# Shaping a minibinder against a C1q domain-containing protein

The target is a C1q domain-containing protein from Astyanax mexicanus.

Target sequence: ITILRMLMVCMCCSTGQTSIKTKHALSCVTVRPKVAFSAGIGPPQRILGPFNAETNLIYSKVLTNIGGAYNSHTGVFTAPVRGIYYIRFTGSEYGNTSNNIGVNLYKNEQILMHLGENGSDGLAKHISSGVTLELEAGDVVYTRLPEHYVLWGGPGFRTSFSGFLIFPM

Starting binder: MTDREFEDILRGLRAGAPDEERADRALERAYARIVAGLATPREQRQANELTDAYIRYLRRRRQ

Co-folded model of the target and the binder:
């Protein structure tokens, strides 16, 4: 009986099919969580920064927030399940300043990545990077504008933050 | 956001018992003012302090 139950669970999980939520413990109980978000910094159009301290970036213009894991009030994505996630972040600036442009990507309280470009040439810039991350349930991912850096804010999702669950583990 | 509102929200976050909806709305308003260039340095520092506390709260609550 125990071995049969284990086999039933493994077969359901391997197919990735949605399980029926029932009182029967032997049902395939895997739910394929749907987690995806895309958000940008919205209007009004302007240069964000420079600021005298590293500043949290809130992408308040939400295009996608399936699963509700991105909080558009805080700019924080919280992984609802353990799994492998793809995260992408993009910054832009249109050459109206000599400040550097950039974005720091954080997991929990640790910086993972710095995306940046020197601004001294005064030219417009678009920079983007992505990463696959193994996250535990409750891990948080967010971005910050480095001290004295700038980014463009406005319509068009040119400064943006996105991610999705590739697969649960 | 008033200084009293800031202190109330920060205390709740640090104690692990925040009013999350109130904190969310206060942060939304604060960062909207920052993005619009209307925030003072004090208001910016307050928003950043609340965000830091909120991130620490979210991390702790997963335990």
């Amino acid at each position: 009986i125990t071995i049969l139950r284990m086999l039933m669970v493994c077969m359901c999980c391997s197919t990735g099919q949605t399980s029926i939520k029932t009182k029967h413990a032997l049902s395939c109980v895997t739910v394929r969580p749907k987690v995806a978000f895309s958000a940008g910094i919205g209007p009004p159009q302007r240069i964000l920064g420079p600021f005298n301290a590293e500043t949290n970036l809130i992408y308040s213009k939400v295009l996608t927030n399936i699963g509700g894991a991105y909080n558009s009030h805080t700019g924080v994505f919280t992984a609802p399940v353990r799994g492998i996630y793809y995260i992408r972040f993009t910054g832009s600036e249109y050459g109206n300043t000599s400040n550097n442009i950039g974005v720091n990507l954080y997991k929990n309280e640790q910086i993972l990545m710095h995306l940046g470009e020197n601004g001294s040439d005064g030219l417009a810039k678009h920079i983007s990077s992505g990463v696959t991350l193994e996250l535990e349930a409750g891990d948080v991912v967010y971005t910050r504008l480095p001290e004295h850096y700038v980014l463009w804010g406005g319509p068009g999702f040119r400064t943006s933050f996105s991610g999705f669950l590739i697969f649960p583990m | 956001m008033t200084d009293r509102e800031f202190e109330d929200i920060l205390r709740g976050l640090r104690a692990g018992a925040p009013d999350e909806e109130r904190a969310d709305r206060a942060l939304e308003r604060a960062y909207a003012r920052i993005v619009a260039g209307l925030a003072t340095p004090r208001e910016q520092r307050q928003a950043n302090e609340l965000t830091d506390a909120y991130i620490r709260y979210l991390r702790r609550r997963r335990q």

All structures and binding outcomes here are computed predictions, not measurements.

## The faces of binder helices 2 and 3

Arg59Gly: good idea or bad idea for binding?

Prediction: Bad idea; binding drops sharply. In the starting design, Arg59 on helix 3 rests against target Asn108 and forms a salt bridge with target Glu109. With glycine, the binder can no longer be placed reliably on the target. Glycine offers no side chain for packing and tends to loosen helices, and either could explain the loss.

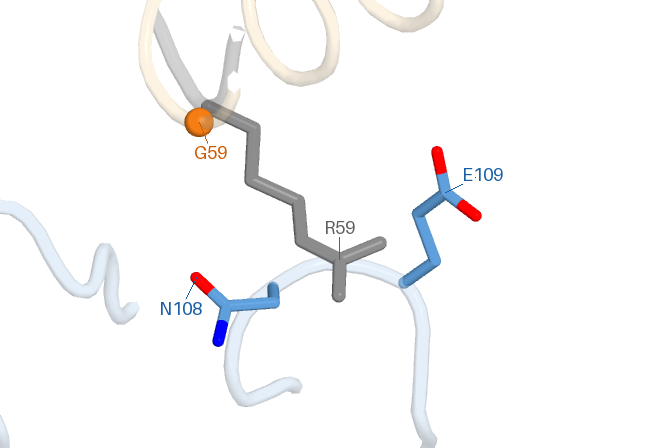
Arg59Gly beside target Asn108 and Glu109, with the old side chain in gray, the new residue in orange and the target's residues in blue. Throughout, dashed lines are the polar contacts of just the one model drawn; the description keeps to bonds found in a majority of the models.

Is the Leu58Tyr variant a stronger binder than the current lead, or a weaker one?

Prediction: A much weaker one. Leu58, also on helix 3, makes a hydrophobic contact with target Val140. Tyrosine leaves the bound arrangement uncertain, perhaps because its rigid, hydroxyl-tipped ring fits poorly in leucine's place.

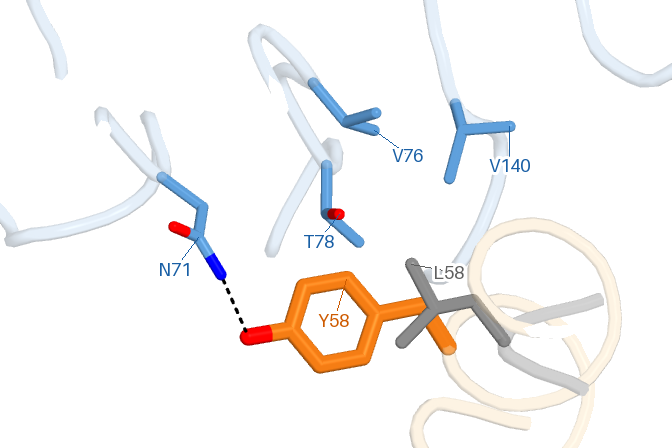
Leu58Tyr with target Asn71, Val76, Thr78 and Val140.

Does Tyr31Lys give the target a stronger partner than the current lead?

Prediction: No, a far weaker one. Tyr31 on helix 2 lies against target Ile58, whereas the lysine variant yields no dependable model of the complex. A positive charge may be unwelcome beside that hydrophobic side chain. The starting design remains the current lead.

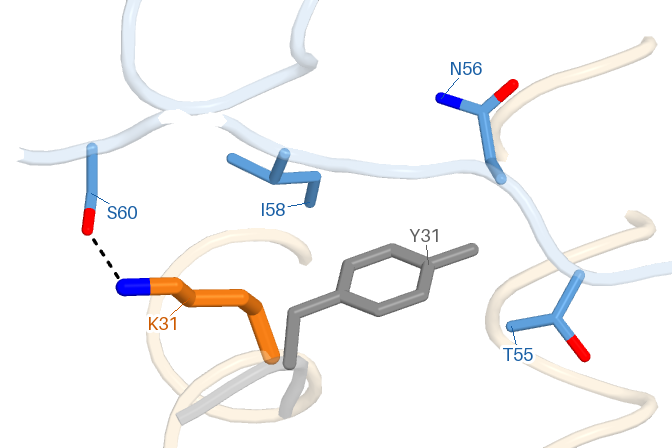
Tyr31Lys with target Thr55, Asn56, Ile58 and Ser60.

## Along helix 3

In what direction, if any, does Asn48Asp move binding?

Prediction: Upward. Binder Asn48 only grazes target Glu54, Thr55 and Asn56, and the aspartate has just a glancing contact with target Arg144. Elsewhere, binder Asp24 and Leu27 now meet target Thr74, and binder Tyr54 hydrogen-bonds to target Asn71. Binder Asp24 loses its contact with target His73, and binder Gln44 its hydrogen bond to target Thr55. The gain may reflect this wider resettling, since the contacts at position 48 explain little. Asn48Asp is carried forward.

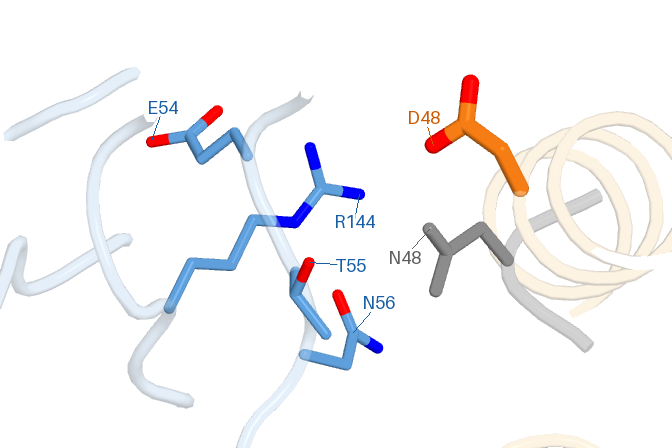
Asn48Asp with target Glu54, Thr55, Asn56 and Arg144.

Where does the Thr51Phe variant land relative to the current lead?

Prediction: Far above it. Binder Thr51 scarcely reaches target Asn56 and Arg144. Phenylalanine settles against both, and against target Val76 and Tyr142 too. Its broad ring probably covers a patch that threonine is too short to fill, burying nonpolar surface. Binder Val35 also gains a contact with the target's own Phe51. This variant becomes the current lead.

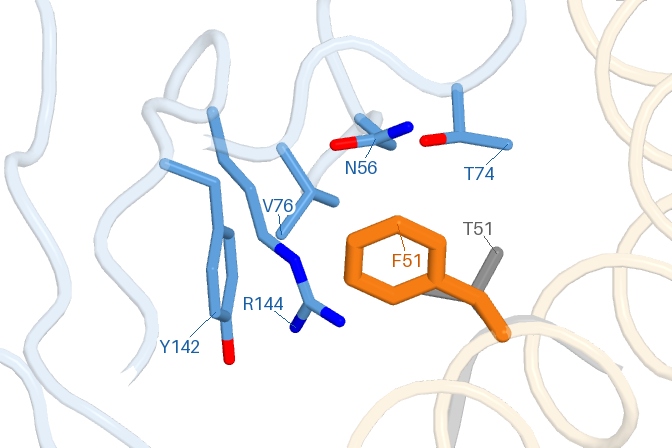
Thr51Phe with target Asn56, Thr74, Val76, Tyr142 and Arg144.

Is Arg59Leu a good idea or a bad one for binding?

Prediction: Good idea; affinity rises. In the current lead, Arg59 packs against and hydrogen-bonds to target Asn108, and its salt bridge is with target Asp139. Leucine gives up those polar links and lies against target Asn108 and Glu109, while binder Arg62 takes over the bridge to Asp139. Contacts of binder Arg56 with target Glu109 and binder Leu58 with target Val76 disappear. Set beside the glycine result, this suggests that packing and helix stability matter more here than charge. Arg59Leu is kept.

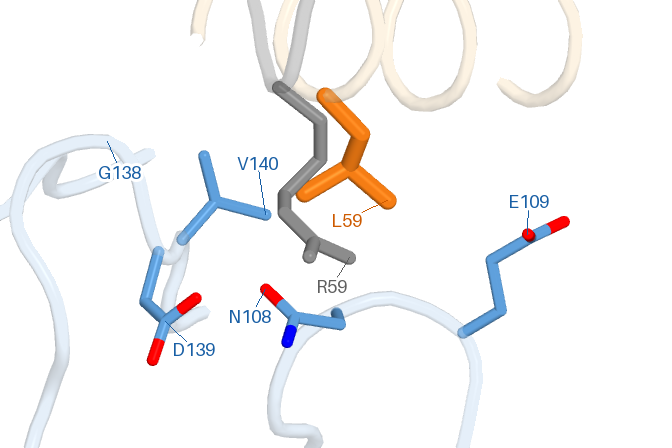
Arg59Leu with target Asn108, Glu109, Gly138, Asp139 and Val140.

## Helix 2 and the target's His73 loop

Which better describes the Arg25Tyr variant: stronger than the current lead, or weaker?

Prediction: Neither; it binds equivalently. Binder Arg25 leans on target His73 and hydrogen-bonds to it. Tyrosine finds no lasting partner, although binder Glu28 gains a backbone-to-backbone hydrogen bond with that histidine. The arginine's contacts appear dispensable, but the replacement brings no advantage and is not kept.

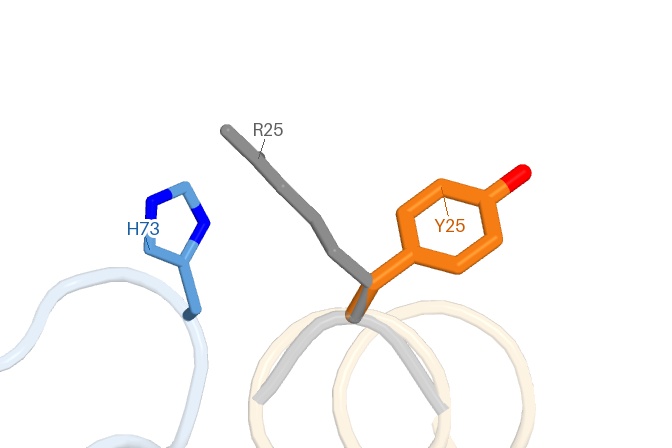
Arg25Tyr beside target His73.

Would Arg25Glu give the target a stronger partner?

Prediction: No, an equivalent one. Glutamate also loses the arginine's contacts with target His73, this time with no new bond elsewhere. Tolerance of a reversed charge suggests that this side chain adds little to the interface. Arg25 stays.

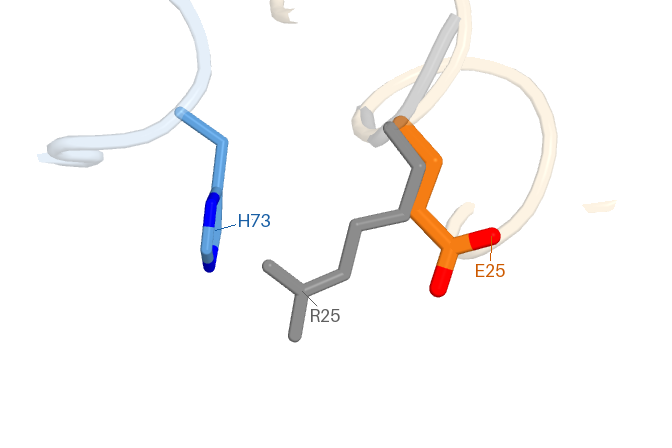
Arg25Glu beside target His73.

Which way, if at all, does Asp24Glu move binding?

Prediction: Neither way; it stays put. Binder Asp24 hydrogen-bonds to target Asn71 and touches target His73 and Thr74. The longer glutamate keeps Asn71 and Thr74 but leaves His73. Binder Leu27 also parts from target Thr74, and binder Tyr54 loses its hydrogen bonds to target Asn71 and Thr74, apparently at little net cost. The current lead is unchanged.

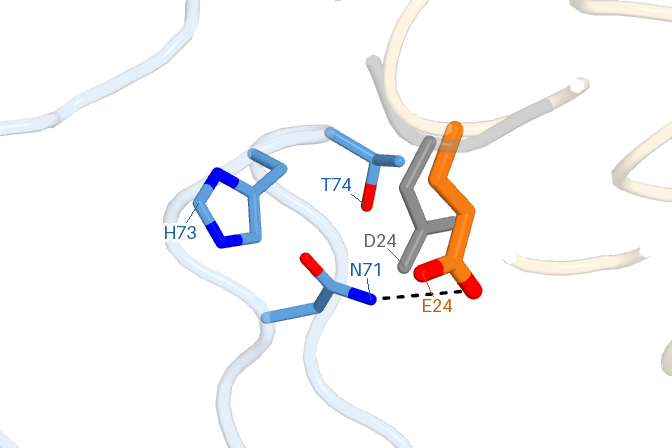
Asp24Glu with target Asn71, His73 and Thr74.

Where does Arg25Lys stand against the current lead?

Prediction: On par. Lysine preserves the positive charge but not the arginine's hold on target His73. Aromatic, acidic and basic replacements thus fare alike, perhaps because water readily substitutes for the lost hydrogen bond. This one is also set aside.

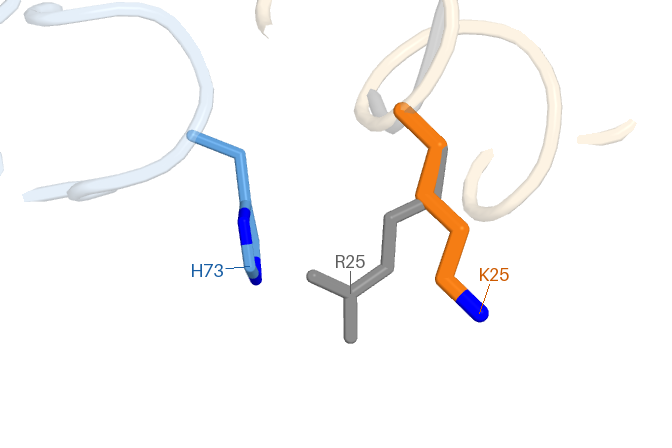
Arg25Lys beside target His73.

Asp24His: good idea or bad idea?

Prediction: Neither, really; binding holds steady. Like glutamate, histidine keeps the hydrogen bond to target Asn71 and the contact with target Thr74, but lets go of target His73. Binder Leu27 and Tyr54 lose the same contacts as in that variant. A negative charge seems unnecessary here, though Asp24 stays in the current lead.

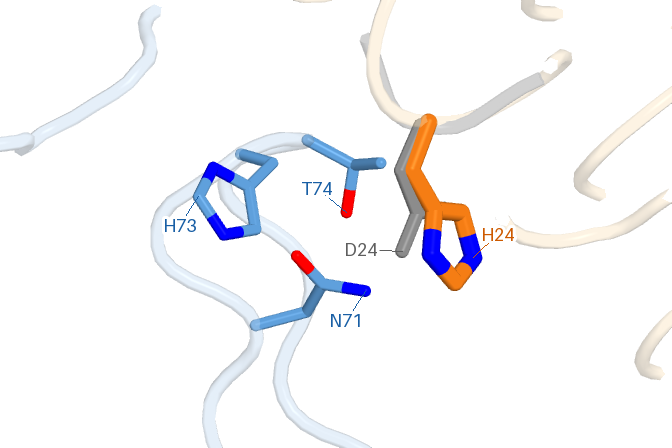
Asp24His with target Asn71, His73 and Thr74.

## Around target Asp139 and Ile58

Is the Arg62Lys variant stronger or weaker than the current lead?

Prediction: Neither; it binds about as well. Arg62, at the end of binder helix 3, rests on target Gly138 and pairs with target Asp139. Lysine retains only the Gly138 contact. Salt bridges near a flexible chain end often contribute little, which may be the case here. Arg62 is retained.

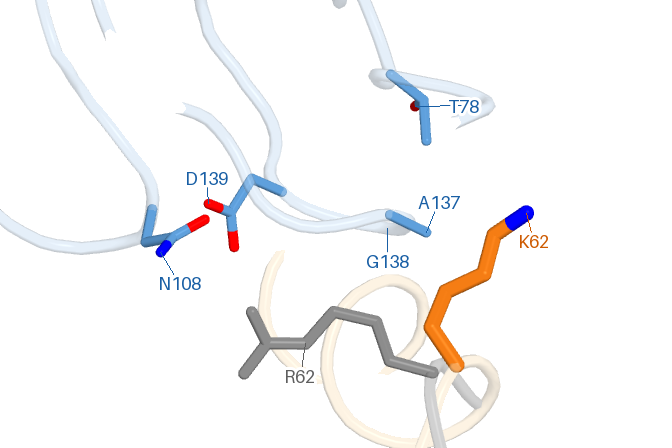
Arg62Lys with target Thr78, Asn108, Ala137, Gly138 and Asp139.

Does Tyr31Gln make the binder a stronger partner?

Prediction: No, a comparable one. In the current lead, the Tyr31 ring spans target Thr55, Asn56 and Ile58. Glutamine still touches Ile58 and hydrogen-bonds to the backbone of Asn56, while binder Asp48 gains a salt bridge with target Arg144. These polar links may offset the lost ring packing. The variant is not carried forward.

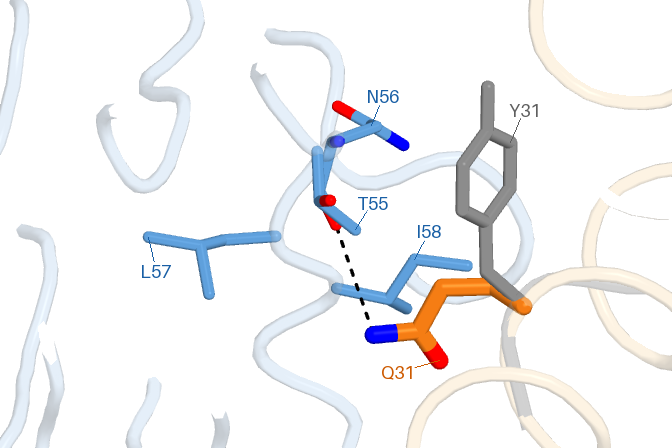
Tyr31Gln with target Thr55, Asn56, Leu57 and Ile58.

In what direction, if any, does Tyr31Asn shift binding?

Prediction: None; it stays level. Asparagine likewise trades the ring's broad contact for a hydrogen bond to the backbone of target Asn56, while staying against target Ile58. Target Arg144 gains a salt bridge with binder Asp48, but loses its bridge with binder Asp52 and its contact with binder Phe51. A neutral amide seems an adequate substitute, though the current lead keeps Tyr31.

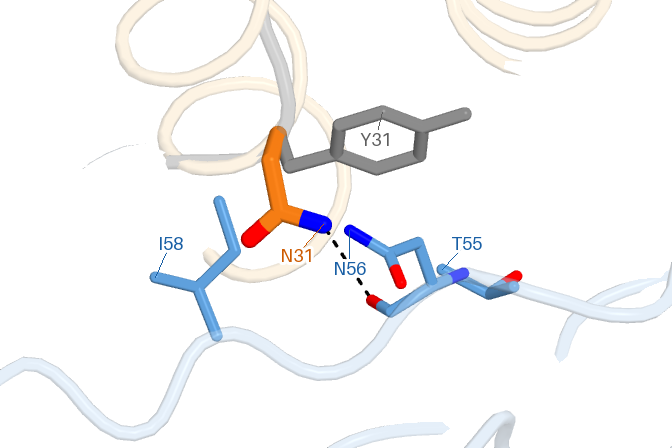
Tyr31Asn with target Thr55, Asn56 and Ile58.

## Facing target Val140, Phe51 and Glu54

Where does Leu58Tyr land relative to the current lead, which now carries Asn48Asp + Thr51Phe + Arg59Leu?

Prediction: Below it. Binder Leu58 sits against target Val140, whereas tyrosine only brushes that residue and target Gly138. A loss in both backgrounds suggests a local mismatch in shape, with the bigger side chain packing less well. Leu58 stays.

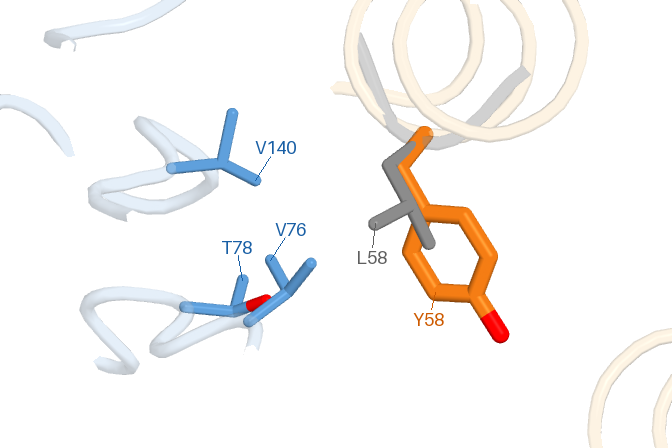
Leu58Tyr with target Val76, Thr78 and Val140.

Is Val35Ala a good or a bad idea for binding?

Prediction: Neither; binding is about the same. Val35 on binder helix 2 meets the ring of target Phe51. The smaller alanine merely skims target Arg46, Ile47, Leu48 and Phe51. Either the valine contact is worth little, or alanine's preference for helices compensates. The replacement is not kept.

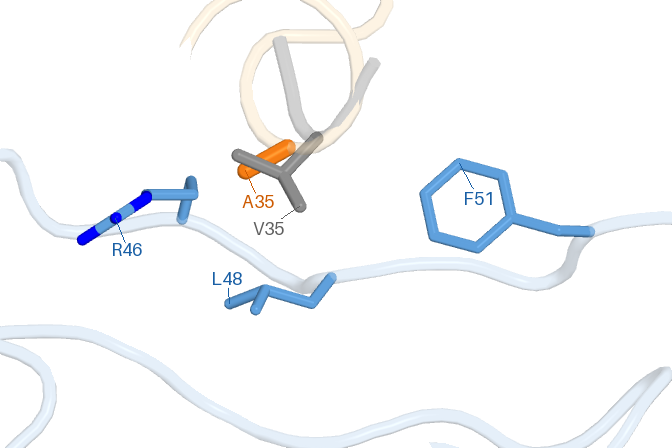
Val35Ala with target Arg46, Leu48 and Phe51.

Does Asp48Arg make a stronger binder than the current lead, or a weaker one?

Prediction: Neither; the two are equivalent. Binder Asp48 now hardly reaches target Glu54, and arginine is similarly loose beside target Ala53 and Glu54. Binder Tyr31 swaps a contact with target Thr55 for one with target Leu57, and binder Val35 leaves target Phe51. The tolerated charge reversal argues against simple charge attraction as the source of the earlier gain at position 48. Asp48 remains.

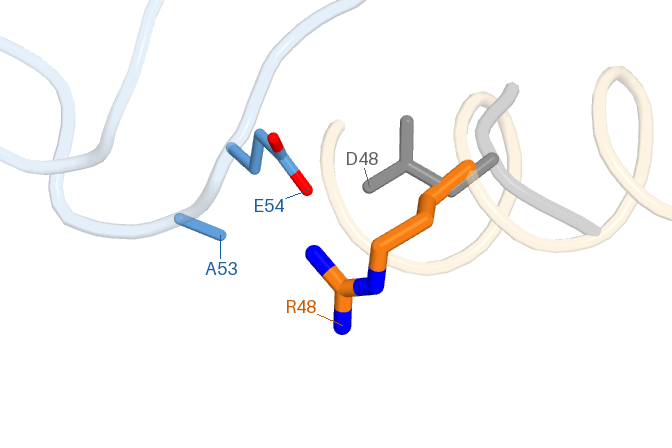
Asp48Arg with target Ala53 and Glu54.

## What this target wants

The best design carries Asn48Asp + Thr51Phe + Arg59Leu. Its interface is modelled with confidence, and it is predicted to bind far better than the starting design.

Final binder: MTDREFEDILRGLRAGAPDEERADRALERAYARIVAGLATPREQRQADELFDAYIRYLLRRRQ

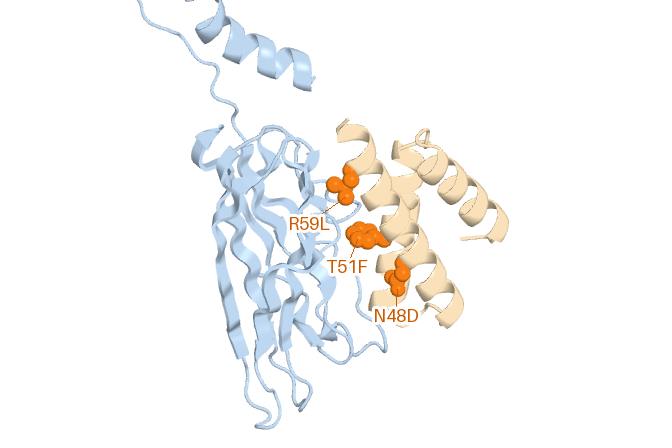
The whole final complex, with the target in pale blue, the binder in pale orange and the side chains from Asn48Asp + Thr51Phe + Arg59Leu as orange spheres.

The predictions favor well-fitted hydrophobic packing along binder helix 3. Phenylalanine at position 51, against target Asn56, Val76, Tyr142 and Arg144, brings the largest gain. Leucine suits position 58, against target Val140, and position 59, against target Asn108 and Glu109. At position 48, aspartate is favored over asparagine, although arginine does as well in the final background. Binder Asp52, Tyr54 and Ile55 also contact the target, but no variant tests their importance.

On binder helix 2, the predictions favor a neutral side chain at position 31 that reaches target Ile58, whether tyrosine, glutamine or asparagine. Binder positions 24, 25, 35 and 62 tolerate the replacements tried, even when contacts vanish.

The choices to avoid are glycine at binder position 59, tyrosine at 58 and lysine at 31, the last tested only in the starting design, as is the glycine. Added bulk is predicted to help where it makes new packing against the target, as at position 51, and to hurt where it gives up an existing fit, as at position 58.